The target is a polymer-forming cytoskeletal protein.

Target sequence: MKPKTINVTLLATGLVVQGDLILDHGMSAFALVSGSIISTAGLLHIGQGGMIKGKVQGEIVRIDGVVEGDVHAREMLEINGVVKGNVYYCGTIRLGPHAALNGQLKRVPRELTIEAPTAGAPLTDDTNTTALPTS

Starting binder: SYYNLSPAAKRAIRALVRAADAGEKTELDIFREAPDRVAVEVIFADGSVERFPGLSDEDLKEVVRAYQRGRKRAAQ

This is the structural model for those sequences.
């Protein structure tokens, strides 16, 4: 059974993903992802213990884990963990007391919302592989 | 380069260096003020806030670098 009011994908600790993830909603990722994560809506949260080897792109992005790649955040970016790459931002940034940014902050113009393809996941990826119960 | 830093950026860097030398943990908030300007707020351990306005992109880069270097040098 899952909450009807939450549209959030959870990638739990211990999951390993090879491939890109494209979403139109929020995500909490505590997994290892070798690929990019692109979300057009909601909170894109890289949890403590999570590691993304690729681009992270979202509207509201919170990084508590590690990103080895560039980060794109249109409205808000909070960094409490590690980013090894450049940050491209339009809105507000918060750097926590232990944040490590090994790259540059690059301000970009606010652009039109880029909608993720509604057709979903890449061919090489199993969608909704974590925390989703089968009935 | 840091030679072109605004007075506000230099003040921000000095504040961050002093906090780091004292072993004080700080938080850094960055706000867009205008299409070409940002402000930085440093939140100190005692809850006080100091605002450094009118920063260019180059100013911001150097302030963030100072913030991160200060974190590495401070005893945690």
């Amino acid at each position: 059974m899952k909450p009807k009011t939450i549209n959030v994908t959870l990638l739990a600790t211990g999951l390993v993903v090879q491939g890109d993830l494209i979403l139109d909603h929020g995500m909490s990722a505590f997994a290892l992802v070798s690929g990019s994560i692109i979300s057009t809506a909601g909170l894109l949260h890289i949890g403590q213990g999570g590691m993304i080897k690729g681009k992270v792109q979202g509207e509201i992005v919170r990084i508590d884990g590690v990103v080895e790649g560039d980060v794109h955040a249109r409205e808000m970016l909070e960094i409490n963990g590690v980013v090894k790459g450049n940050v491209y931002y339009c809105g507000t940034i918060r750097l926590g007391p232990h944040a490590a940014l090994n790259g540059q902050l690059k301000r970009v113009p606010r652009e039109l919302t880029i909608e993720a393809p509604t057709a979903g996941a890449p061919l090489t990826d199993d969608t909704n592989t974590t925390a989703l119960p089968t009935s | 380069s840091y030679y072109n830093l605004s007075p506000a950026a230099k003040r921000a860097i000095r504040a961050l260096v002093r906090a780091a030398d004292a072993g004080e943990k700080t938080e850094l908030d960055i706000f867009r003020e205008a299409p070409d300007r940002v402000a930085v707020e440093v939140i100190f351990a005692d809850g006080s806030v100091e605002r450094f306005p009118g920063l260019s992109d180059e100013d911001l880069k150097e302030v963030v670098r100072a913030y991160q270097r200060g974190r590495k040098r401070a005893a945690q």

All structures and binding outcomes described here are computed predictions, not measurements.

With glutamine in place of the binder's Leu60, predicted affinity falls relative to the starting design, our initial template. Leu60, on the second helix, rests against the target's Leu105. The mutant cannot be placed confidently on the target, but a polar amide is probably a poor partner for that leucine.

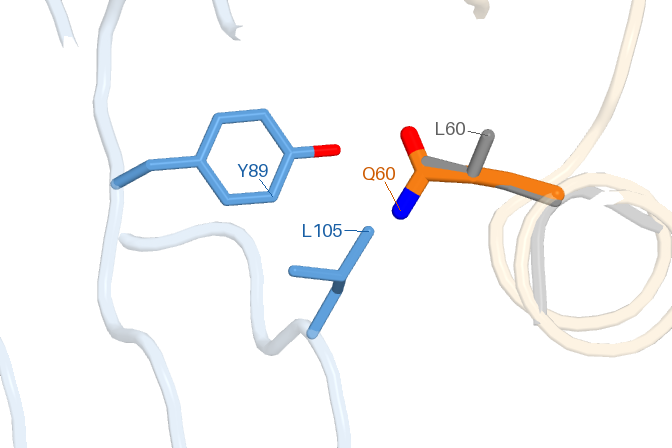
Glutamine (orange) in place of Leu60 (gray), laid onto the template's pose, with target Tyr89 and Leu105 in blue. Dashes in these pictures mark polar contacts in a single prediction; the discussion ignores those that don't recur across predictions.

A mutant carrying glutamate in place of Arg37 and tryptophan in place of Asp57 is predicted to underperform the template. Arg37, on the second strand, only grazes the target's Arg107, whereas Asp57, on the second helix, lies against it and forms a salt bridge. Losing that pairing may matter, but there is no reliable pose and the two substitutions are not separated.

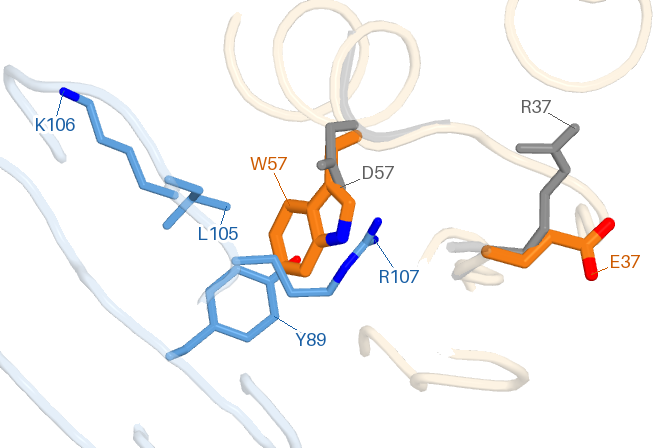
Glutamate at 37 and tryptophan at 57 on the template's pose, with target Tyr89, Leu105, Lys106 and Arg107.

With tyrosine alone in place of Asp57, the binder is expected to hold the target more loosely than the template does. Its placement is uncertain, so the cost could come from removing the charge opposite target Arg107 or from adding a bulky ring.

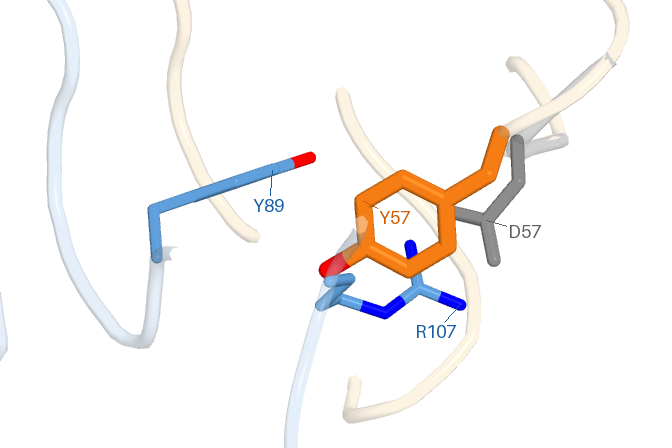
Tyrosine at 57 on the template's pose, with target Tyr89 and Arg107.

For glutamine in place of Asp36 and isoleucine in place of Gln68, computed affinity drops. Asp36, in a loop, just brushes target Arg107, while Gln68, on the second helix, leans on target Leu101 and hydrogen-bonds to its backbone. An isoleucine side chain cannot make that bond, a plausible cost, although no dependable model of the complex emerges.

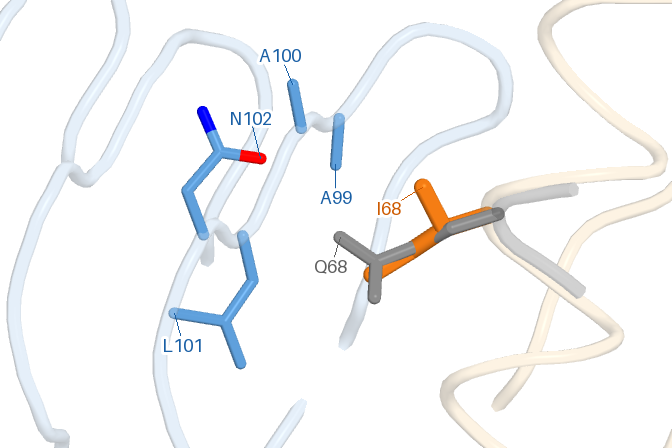
Isoleucine at 68 on the template's pose, with target Ala99, Ala100, Leu101 and Asn102.

The binder with phenylalanine in place of Ile30 falls short of the template in predicted binding. Ile30, on the first strand, pairs backbone to backbone with target Ile93 and nestles against both Ile93 and Leu95. The mutant has no convincing pose; since both side chains are hydrophobic, I suspect size or shape.

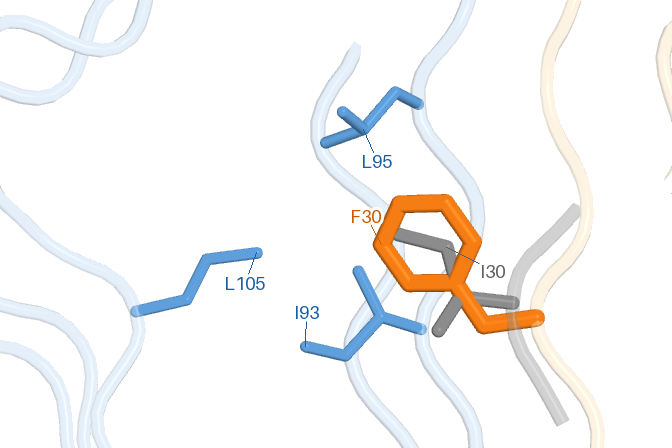
Phenylalanine at 30 on the template's pose, with target Ile93, Leu95 and Leu105.

With isoleucine in place of Leu28 and lysine in place of Gln68, the modelled grip is looser than the template's. Leu28, on the first strand, sits against target Leu95 and shares a backbone hydrogen bond with it. Branching nearer the backbone might disturb that fit, or lysine might replace glutamine poorly at target Leu101; the new contacts are unresolved.

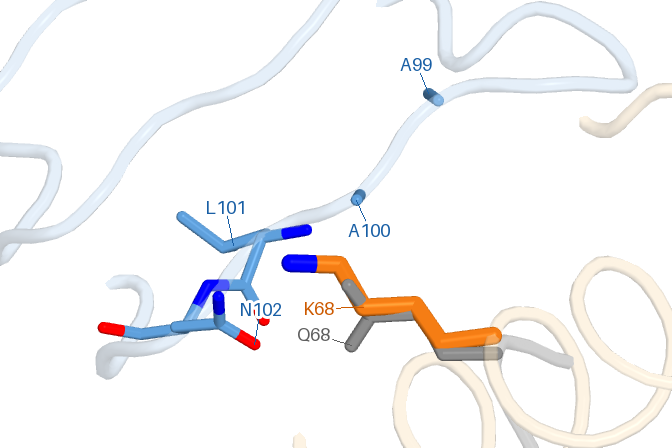
Lysine at 68 on the template's pose, with target Ala99, Ala100, Leu101 and Asn102.

Predicted affinity declines with phenylalanine in place of Leu28 and threonine in place of Asp57. The first enlarges the side chain facing target Leu95, and the second removes the charge paired with target Arg107. Either could be responsible, and there is no trustworthy pose to consult.

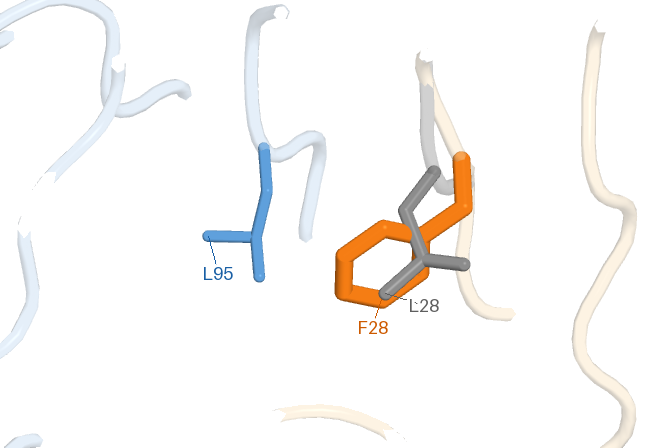
Phenylalanine at 28 on the template's pose, with target Leu95.

Carrying only histidine in place of Leu28, the binder is computed to bind less well than the template. Its position on the target is unsettled, but a polar ring presumably covers target Leu95 less well than leucine does.

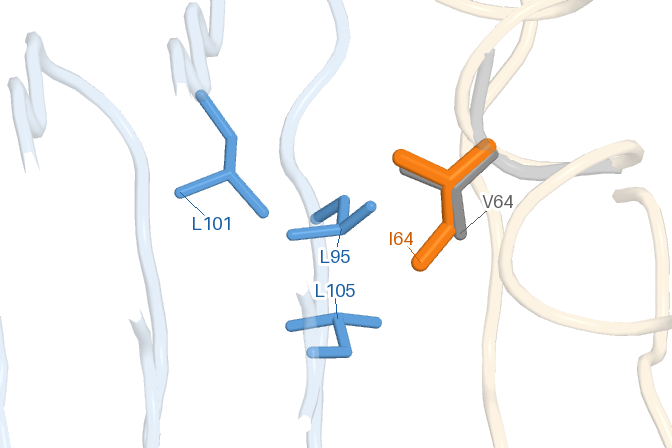
Histidine at 28 on the template's pose, with target Leu95.

With isoleucine in place of Leu28 and asparagine in place of Asp57, the predicted hold is weaker than the template's, again without a reliable pose. Asparagine keeps aspartate's size but cannot form the salt bridge to target Arg107. That hints at a role for charge, although altered packing against target Leu95 could explain the result equally well.

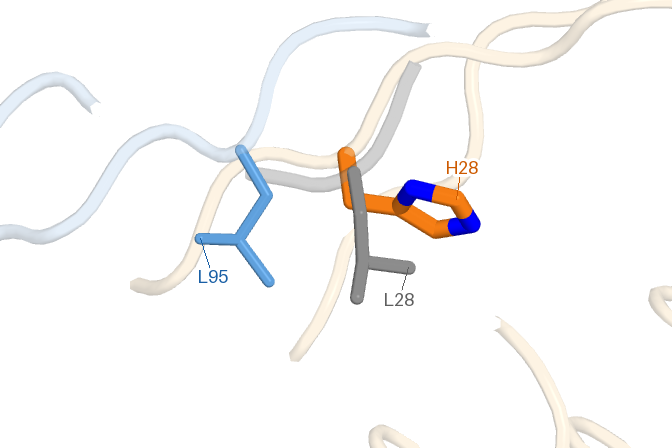
Histidine at 28 on the template's pose, with target Leu95.



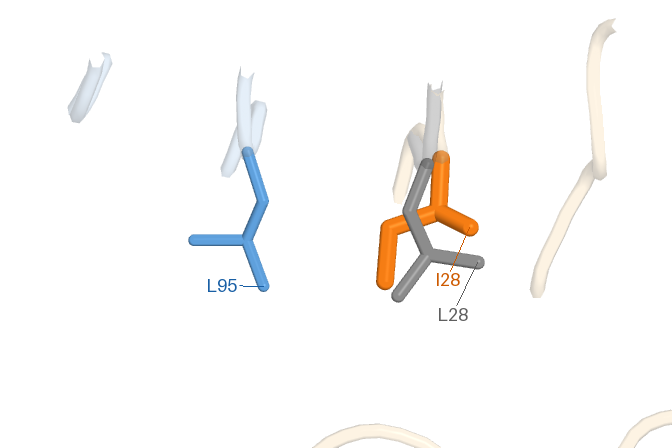
Isoleucine at 28 on the template's pose, with target Leu95.

For threonine in place of Ala34, predicted affinity rises, and this mutant becomes the template. Ala34, at the end of the first strand, has no steady contact with the target. Threonine only skims target Arg107, while binder Ile30 loses its packing against target Leu95, so the contacts do not explain the gain. Threonine's preference for strands may contribute.

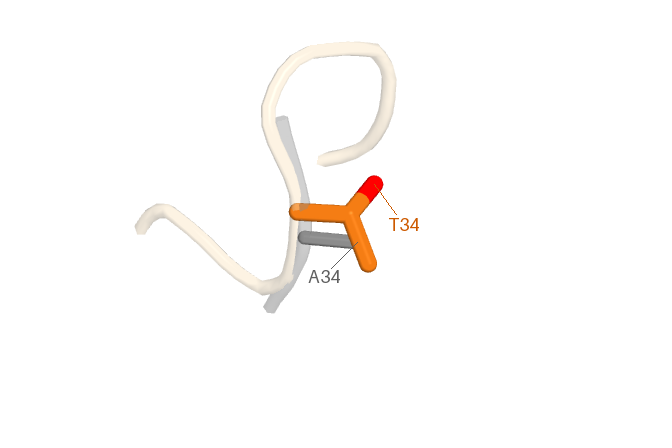
Threonine at 34, with no target residue near enough to draw.

The mutant with proline in place of Arg32 far outperforms the template in predicted binding and takes over that role. Arg32, on the first strand, hydrogen-bonds to the backbones of target Cys90 and Val108, but presses its positive charge close to target Arg107. Proline fits against target Gly91 and Arg107 with no charge, so relief of repulsion is a likely explanation, perhaps helped by a stiffer backbone. Elsewhere, binder Arg71 gains contact with target His98, while target Arg107 loses a hydrogen bond to the backbone of binder Asp36 and its salt bridge to Asp57. That bridge therefore seems dispensable in this setting.

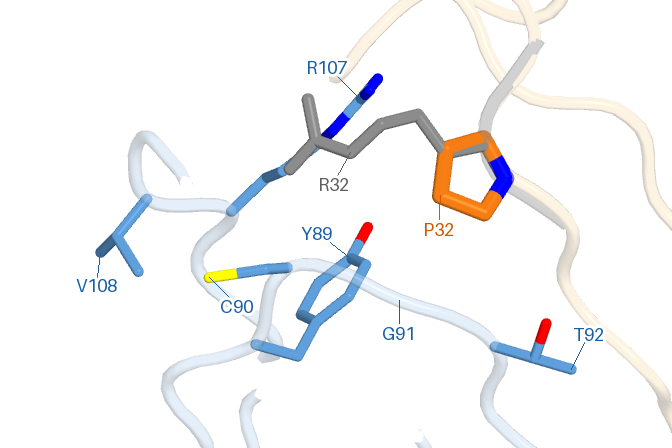
Proline at 32, with target Tyr89, Cys90, Gly91, Thr92, Arg107 and Val108.

With valine in place of Asp29 and phenylalanine in place of Tyr67, the binder is expected to hold on more tightly than the template, and both substitutions are carried forward. On the first strand, valine gives up a salt bridge to target Arg94 but still lies against it. On the second helix, phenylalanine keeps the contact with target Leu95 and loses tyrosine's hydrogen bonds to the backbones of Leu95 and Gly96. Valine may favor the strand, or the hydroxyl may be costly to bury, but neither substitution can be credited alone.

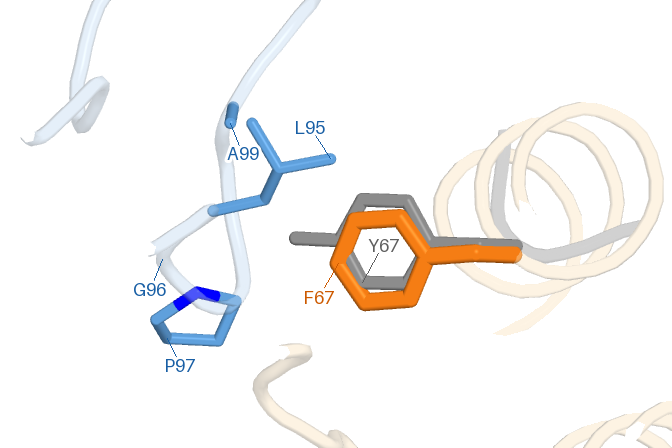
Phenylalanine at 67, with target Leu95, Gly96, Pro97 and Ala99.

For proline in place of Lys25, computed affinity stays about level, and the template is unchanged. This loop lysine rests on target His98, whereas proline only brushes target Pro97, suggesting that the lysine contact contributes little.

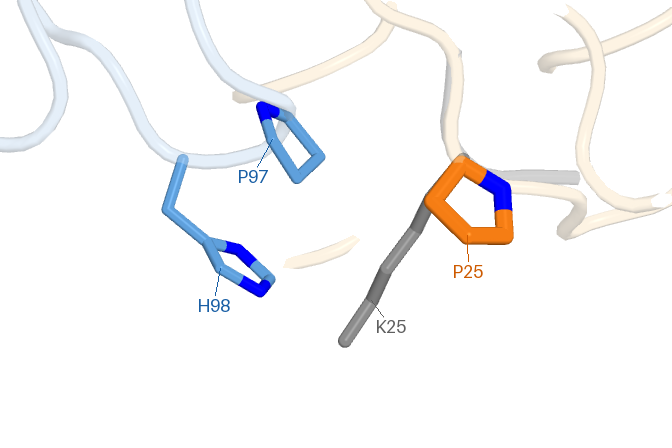
Proline at 25, with target Pro97 and His98.

Combining proline in place of Lys25 with histidine in place of Phe31 roughly matches the template in predicted binding, and neither is kept. Proline again trades target His98 for a glancing contact with Pro97. On the first strand, Phe31 lies against target Thr92, which histidine scarcely reaches.

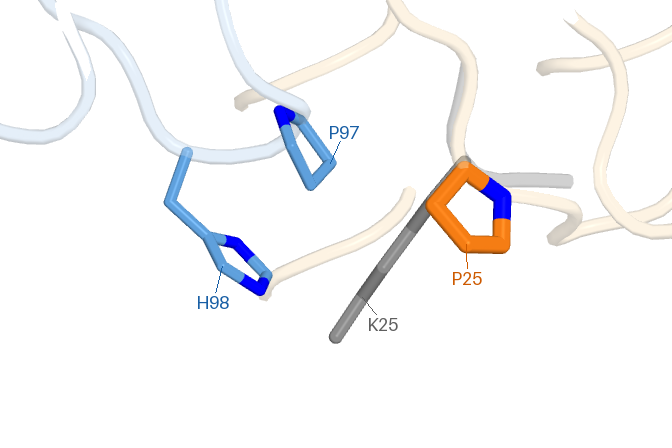
Proline at 25 in the double mutant, with target Pro97 and His98.

With histidine alone in place of Phe31, the modelled hold is about as tight as that of the template, which stays. Contact with target Thr92 thins again, and binder Arg71 picks up target Pro97. Close packing on Thr92 appears not to be essential.

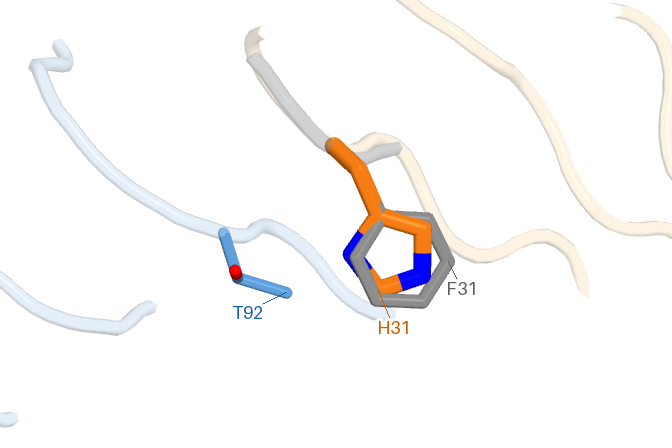
Histidine at 31, with target Thr92.

The best design overall carries Val29, Pro32, Thr34 and Phe67. It has a confidently modelled interface and is predicted to bind far better than the start.

Final binder: SYYNLSPAAKRAIRALVRAADAGEKTELVIFPETPDRVAVEVIFADGSVERFPGLSDEDLKEVVRAFQRGRKRAAQ

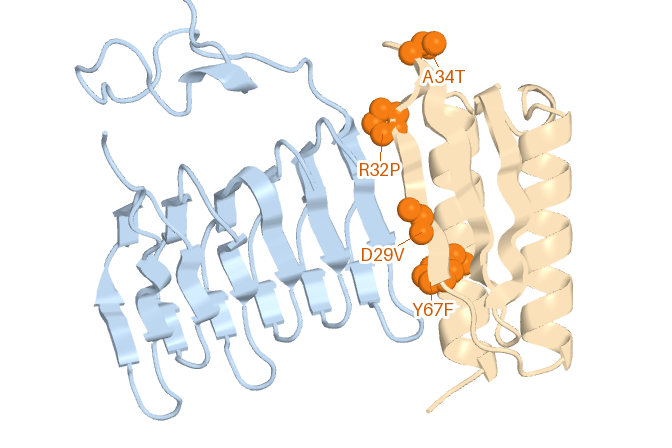
The final complex, with the target pale blue, the binder pale orange and side chains that differ from the start as orange spheres.

The predictions favor a binder whose first strand pairs with the target's, through backbone hydrogen bonds from Leu28 to target Leu95 and from Ile30 to target Ile93. Those aliphatic side chains are best retained, since histidine at 28 and phenylalanine at 30 each fare worse. Near target Arg107, the preference is for compact, neutral proline over arginine at 32 and for threonine at 34, with the binder's backbone at 34, 35 and 37 supplying hydrogen bonds. Target Arg94 takes a salt bridge from binder Glu27 and packing from Val29, which is favored together with Phe67 against target Leu95.

Further along the second helix, Gln68 and Arg71 offer hydrogen bonds to the backbones of target Leu101 and Ala99, respectively. Binder positions 25 and 31 tolerate the substitutions tried. The predictions argue against a positive charge at 32 and, at least in the starting design, against glutamine at 60 or tyrosine at 57.